Redesigning a nanobody against an ArsR family regulator

The target is a bacterial ArsR family transcriptional regulator: MKFRDDVKKIKALADENRLAIMLLLQGGEKCGCILLEELNITQPTLSHHMRLLCDSGLVTGRKEGKWMRYSISPEGAVAFRKMIESYVRYDVSGTECVTDCAACGCSQHWPE

The starting binder is a nanobody, numbered sequentially along its chain: QVQLQESGGGLVAAGGSLRLSCAASGNSLSNYAVGWYRQAPGKERELVASILGNVYTNYADSVKGRFTISRDNAKNTVYLAMASLKPEDTAVYYCAAAKIIKILLGGPSESNFDYWGQGTQVTVSS

Computed backbone of the complex, before any changes:
């Protein structure tokens, strides 16, 4: 279940509009009205995107009058960065096997 | 709509430093991707640096490590800090802005930027 949750979080950023929303929110909390104007999308489309970003924990929303206001969650961003690092971290220091497969008995055959 | 005004250009000796400013009015620059372009005499205008959001920056290889783009949202201003200047950095420098989504989808090509400043001259003497 942990990998399924991680996939959901990663998928939250796999869209051009959602990446643009994250960049817009780097400038601080913004009203959904601003996000609509800047992305030139419909309100139902924005609601879909914001639901995905909020469900991932990257974004939080609060109601203010007729509009939602959105901001990046500091806790969610830290958690997301840690999650990504666990999948892409690479550290080869201190092992001879990395540079000489024969010395470690490693196979050089790749599956097809 | 946003209006852009560059400042901070001038004459500087090789190895010196300058900081260019791009002040905006009419809208918040935090809603825009911002780029710095330069055009040397007889050459095509080229991208020098761009910033999307607060921290997503790109630099031309020729300036990487020497130039830094940054933004101050409270002052509605984007900066280009230029260090270790070379004679080949001599150009008119332009600030440009576009909606973030347009640059994210189409990249920071000159034709994708909708708002431009008037330019500021930087001259680096040998």
């Amino acid at each position: 279940m942990k990998f399924r949750d991680d996939v959901k979080k990663i998928k939250a950023l796999a869209d051009e509009n959602r990446l643009a929303i994250m960049l817009l929110l780097q400038g601080g909390e913004k009203c959904g009205c601003i996000l609509l104007e800047e992305l030139n999308i419909t309100q139902p489309t924005l609601s879909h995107h914001m639901r995905l970003l909020c469900d991932s924990g990257l974004v939080t929303g609060r109601k203010e009058g007729k509009w939602m206001r959105y901001s990046i969650s500091p806790e969610g961003a830290v958690a997301f960065r840690k999650m990504i690092e666990s999948y892409v971290r690479y550290d080869v220091s201190g092992t001879e096997c990395v540079t000489d497969c024969a010395a470690c008995g490693c196979s050089q055959h790749w599956p097809e | 709509q946003v209006q852009l005004q560059e400042s901070g250009g001038g004459l500087v000796a090789a190895g010196g430093s300058l900081r260019l400013s791009c002040a905006a009015s009419g809208n918040s620059l935090s809603n825009y991707a911002v780029g710095w372009y330069r055009q040397a005499p007889g050459k095509e205008r080229e991208l020098v640096a761009s910033i999307l959001g607060n921290v997503y920056t790109n630099y031309a290889d020729s300036v990487k490590g020497r130039f830094t783009i940054s933004r101050d949202n409270a002052k509605n201003t984007v900066y280009l800090a230029m260090a270790s200047l070379k004679p080949e950095d001599t150009a008119v420098y332009y600030c440009a802005a576009a909606k973030i989504i347009k640059i994210l989808l189409g990249g920071p090509s000159e034709s994708n930027f909708d708002y431009w400043g008037q330019g500021t001259q930087v001259t680096v003497s040998s």

Every structure and change in binding here is predicted rather than measured.

Introduced into the starting design, leucine 52 to proline, glycine 53 to aspartate and leucine 104 to phenylalanine produce a predicted loss in binding. Originally, Leu52 in the binder's CDR2 loop rests against the target's Leu23, Gly53 grazes Leu23 and Gln26, and Leu104 in CDR3 lies on Glu16, Leu19 and Ala20. The variant has no reliable pose, so the cause is unclear.

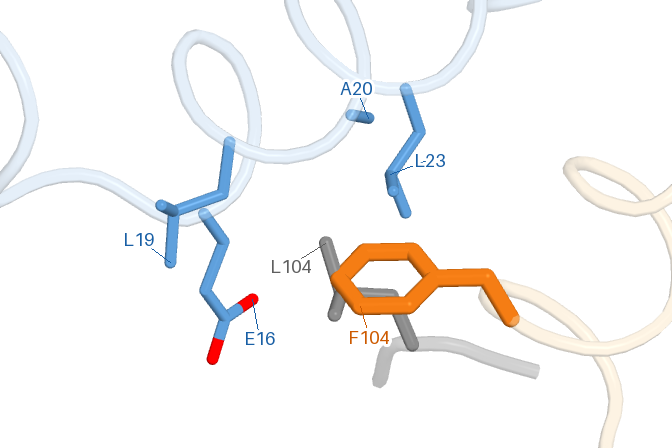
Leucine 104 to phenylalanine, with the old side chain gray, the new one orange, and target residues Glu16, Leu19, Ala20 and Leu23 blue. Dashes in these pictures mark polar contacts in a single prediction; the text counts only contacts that most of the models share.

Engineered into the same design, asparagine 54 to aspartate, isoleucine 100 to valine and leucine 104 to isoleucine loosen predicted binding. Asn54 in CDR2 hydrogen bonds with the target's Gln26, while Ile100 in CDR3 covers its Ala20, Leu23 and Leu24. A shorter valine might cover less of this hydrophobic patch, but the new contacts are uncertain.

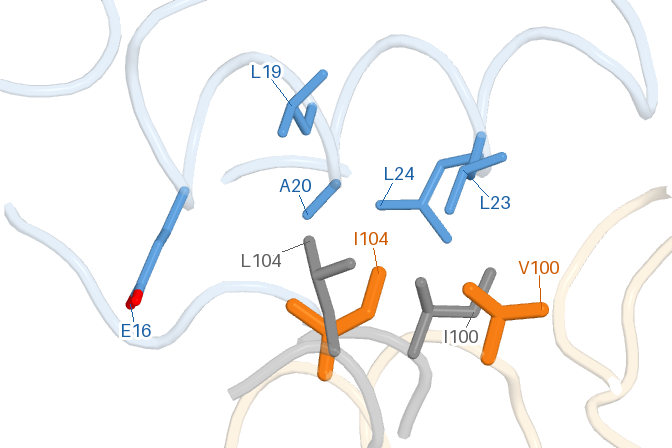
Leucine 104 to isoleucine and isoleucine 100 to valine, beside target Glu16, Leu19, Ala20, Leu23 and Leu24.

Following serine 30 to arginine, asparagine 31 to glycine and leucine 52 to aspartate, the modelled complex is less stable. Ser30 and Asn31, in CDR1, both hydrogen bond to the target's Lys30. The variant cannot be placed confidently, though arginine could repel that lysine, and aspartate is a poor partner for the target's Leu23.

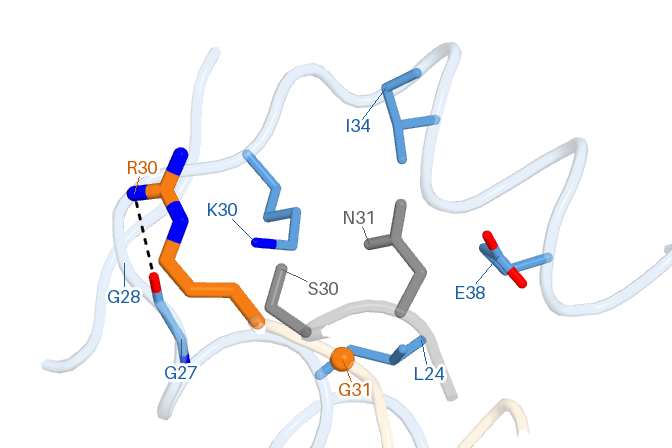
Serine 30 to arginine and asparagine 31 to glycine, near target Lys30 and Glu38.

On its own, glycine 53 to glutamate produces a predicted loss in binding. No clear pose emerges. Glycine has no side chain, and there may be little room for a long, charged one beside the target's Leu23 and Gln26.

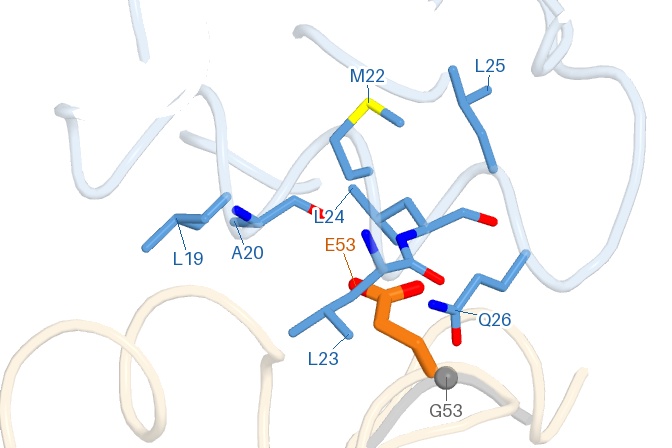
Glycine 53 to glutamate, laid onto the earlier pose near target Leu23 and Gln26.

Together, leucine 52 to phenylalanine, valine 55 to tryptophan and isoleucine 100 to methionine loosen predicted binding. Val55 in CDR2 only brushes the target's Gln26, while the other two sit against its Leu23. All three stay hydrophobic, so shape may be the problem, but the model settles on no arrangement.

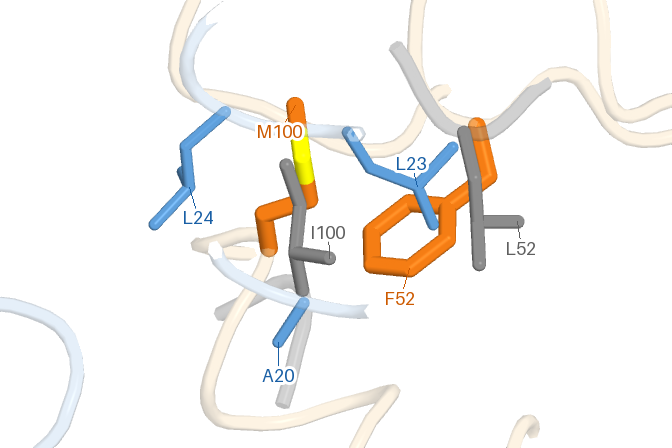
Isoleucine 100 to methionine and leucine 52 to phenylalanine, with target Ala20, Leu23 and Leu24.

Following serine 30 to threonine, valine 55 to isoleucine and tyrosine 56 to glutamate, the modelled complex is less stable. The first two are conservative. The third puts a negative charge in CDR2, where tyrosine skims the target's Leu23. Without a dependable pose, none can be singled out.

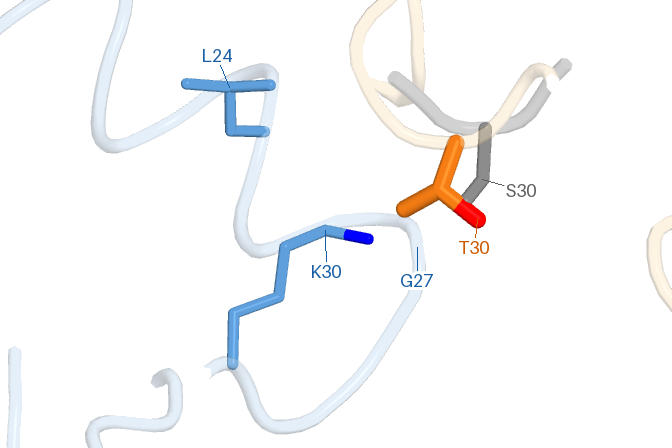
Serine 30 to threonine, laid onto the earlier pose near target Leu24, Gly27 and Lys30.

Introduced alone, lysine 99 to arginine produces no net change in predicted binding. Lys99 in CDR3 hardly reaches the target's Glu37 and Glu38. Arginine hydrogen bonds to the Glu37 backbone and forms a salt bridge with Glu38, but such bonds compete with water, which may explain why they add so little. Lysine stays.

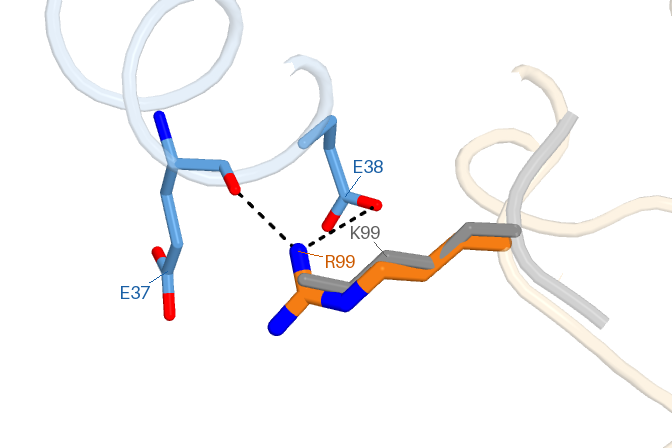
Lysine 99 to arginine, beside target Glu37 and Glu38.

Combined, serine 30 to isoleucine, glycine 53 to arginine and isoleucine 100 to phenylalanine loosen predicted binding, with no reliable pose. Isoleucine lacks serine's hydroxyl for bonding to the target's Lys30, and the other two changes add bulk near its Leu23. Any of these could contribute.

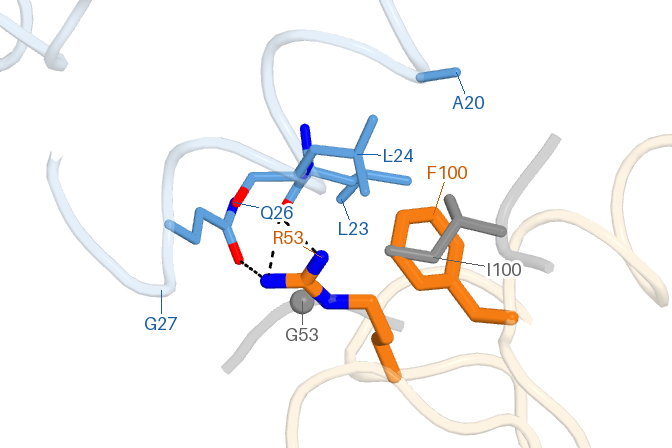
Isoleucine 100 to phenylalanine and glycine 53 to arginine, near target Ala20, Leu23, Leu24 and Gln26.

Following isoleucine 100 to glutamine alone, the modelled complex is less stable. Its pose is uncertain, but the target's Ala20, Leu23 and Leu24 have no side-chain partners for a polar amide, so this probably trades away useful hydrophobic contact.

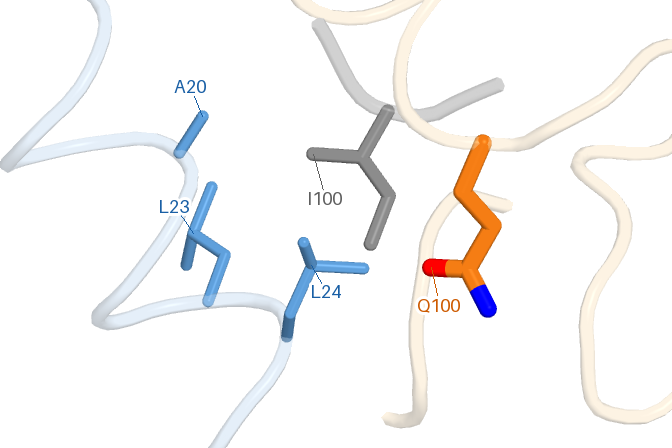
Isoleucine 100 to glutamine, with target Ala20, Leu23 and Leu24.

Introduced together, asparagine 31 to aspartate, asparagine 54 to valine and isoleucine 100 to valine produce a predicted loss in binding. Asn31 touches the target's Glu38 as well as its Lys30, so aspartate could meet repulsion as well as attraction. The contacts are unresolved, and the starting sequence remains the working design.

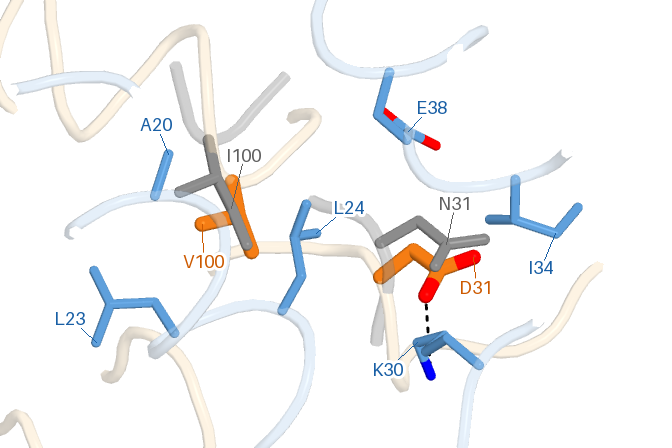
Asparagine 31 to aspartate and isoleucine 100 to valine, near target Leu23, Leu24, Lys30 and Glu38.

Engineered into the working design, tyrosine 56 to arginine greatly tightens predicted binding. Tyrosine only grazed the target's Leu23, and arginine makes no lasting contact at all. Elsewhere, the binder's Leu104 gains contact with Leu23, while its Ile100 loses Ala20. These shifts do not clearly explain the gain, which may be indirect. This becomes the working design.

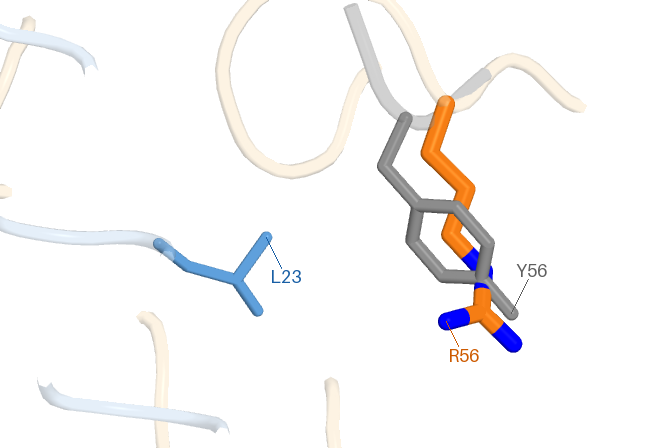
Tyrosine 56 to arginine, near target Leu23.

Following isoleucine 100 to tyrosine in this new background, the modelled complex is far less stable. Isoleucine lay against the target's Leu23 and Leu24, whereas the tyrosine variant has no trustworthy pose. The ring may not fit with the rest of the binder as it stands.

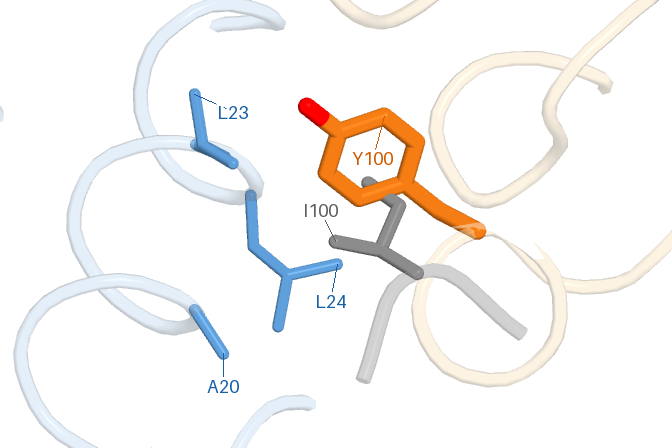
Isoleucine 100 to tyrosine, with target Ala20, Leu23 and Leu24.

Introduced into the working design, serine 28 to threonine produces no net change in predicted binding. This CDR1 position goes from no consistent contact to a glancing one with the target's Lys30, apparently too peripheral to matter. Serine stays.

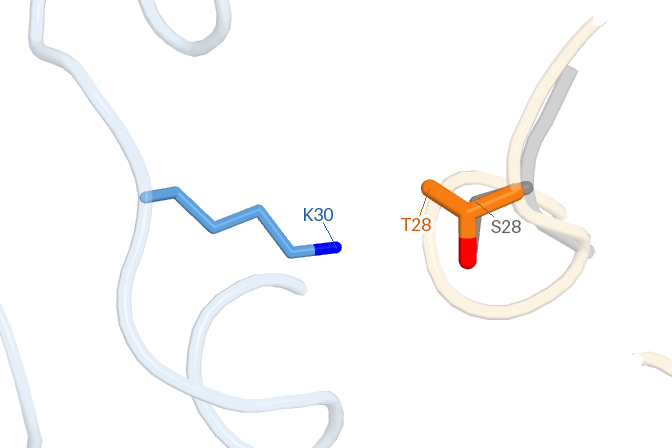
Serine 28 to threonine, near target Lys30.

Engineered in together, asparagine 54 to leucine, isoleucine 100 to tyrosine and leucine 104 to isoleucine greatly tighten predicted binding. Leu54 gives up asparagine's side-chain hydrogen bond but keeps its backbone bond and packing with the target's Gln26. Tyr100 adds the target's Ala20 to its contacts with Leu23 and Leu24, and Ile104 adds Glu16 to Leu19, Ala20 and Leu23. The binder's Ile101 also picks up Glu16, while its Leu52 leaves Leu23.

Tyrosine alone was a large predicted loss, so its fit seems to depend on one or both companion changes. Broader coverage of the target's helical surface may explain the gain, though no single change can take the credit. All three join Arg56 in the working design.

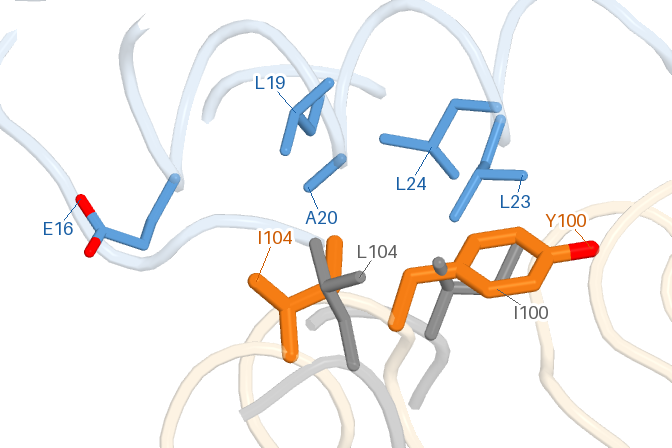
Leucine 104 to isoleucine and isoleucine 100 to tyrosine, with target Glu16, Leu19, Ala20, Leu23 and Leu24.

Following isoleucine 101 to arginine, the modelled complex is less stable. This CDR3 isoleucine spans the target's Glu16, Asn17, Ala20 and Leu39. Arginine engages only Asn17, and its hydrogen bond there apparently cannot make up for the lost packing.

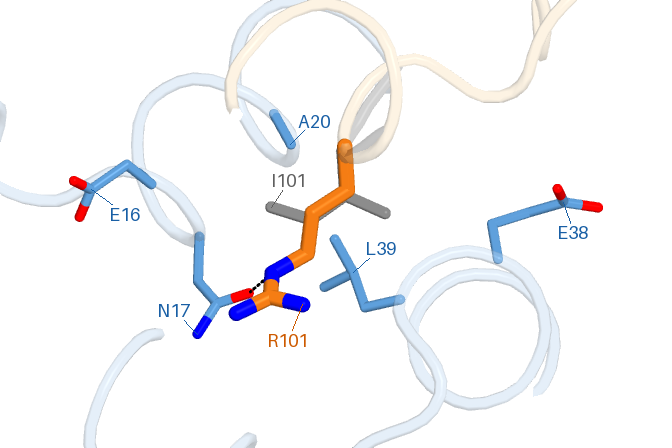
Isoleucine 101 to arginine, with target Glu16, Asn17, Ala20 and Leu39.

Introduced into the working design, isoleucine 101 to threonine produces a large predicted loss in binding. Threonine is branched like isoleucine but smaller and polar, and it makes only faint contact with the target's Asn17, Ala20, Glu38 and Leu39. Both replacements suggest this spot needs hydrophobic bulk, and isoleucine stays.

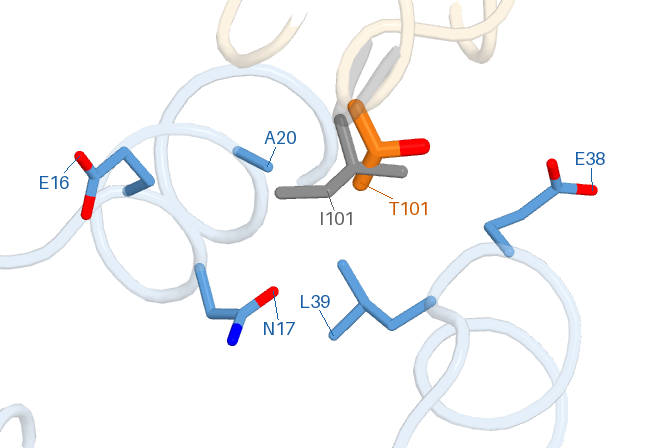
Isoleucine 101 to threonine, with target Asn17, Ala20, Glu38 and Leu39.

The best design carries Leu54, Arg56, Tyr100 and Ile104. It has a confidently modelled interface and is predicted to bind far better than the start: QVQLQESGGGLVAAGGSLRLSCAASGNSLSNYAVGWYRQAPGKERELVASILGLVRTNYADSVKGRFTISRDNAKNTVYLAMASLKPEDTAVYYCAAAKYIKIILGGPSESNFDYWGQGTQVTVSS

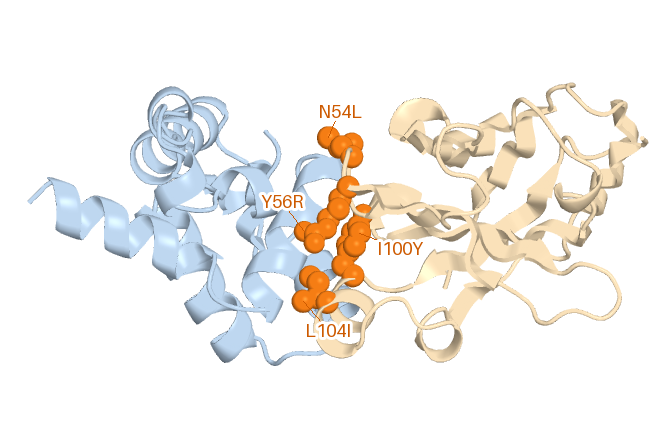
The final complex, with the target pale blue, the binder pale orange and the changed side chains as orange spheres.

The predictions favor hydrophobic CDR3 side chains over the target's Leu19, Ala20, Leu23, Leu24 and Leu39. Binder positions 100, 101 and 104 carry this contact, with Leu105 alongside on the target's Glu16. They favor isoleucine at 101, and tyrosine at 100 when it comes with Leu54 and Ile104.

Around that core, the favored design keeps Ser30 and Asn31 hydrogen bonded to the target's Lys30, the backbone of position 54 bonded to its Gln26, and Lys99 beside its Glu37 and Glu38. Arginine is favored at 56 despite making no steady contact. The predictions discourage glutamate in place of Gly53, glutamine or an unaccompanied tyrosine at 100, and small polar or charged side chains at 101.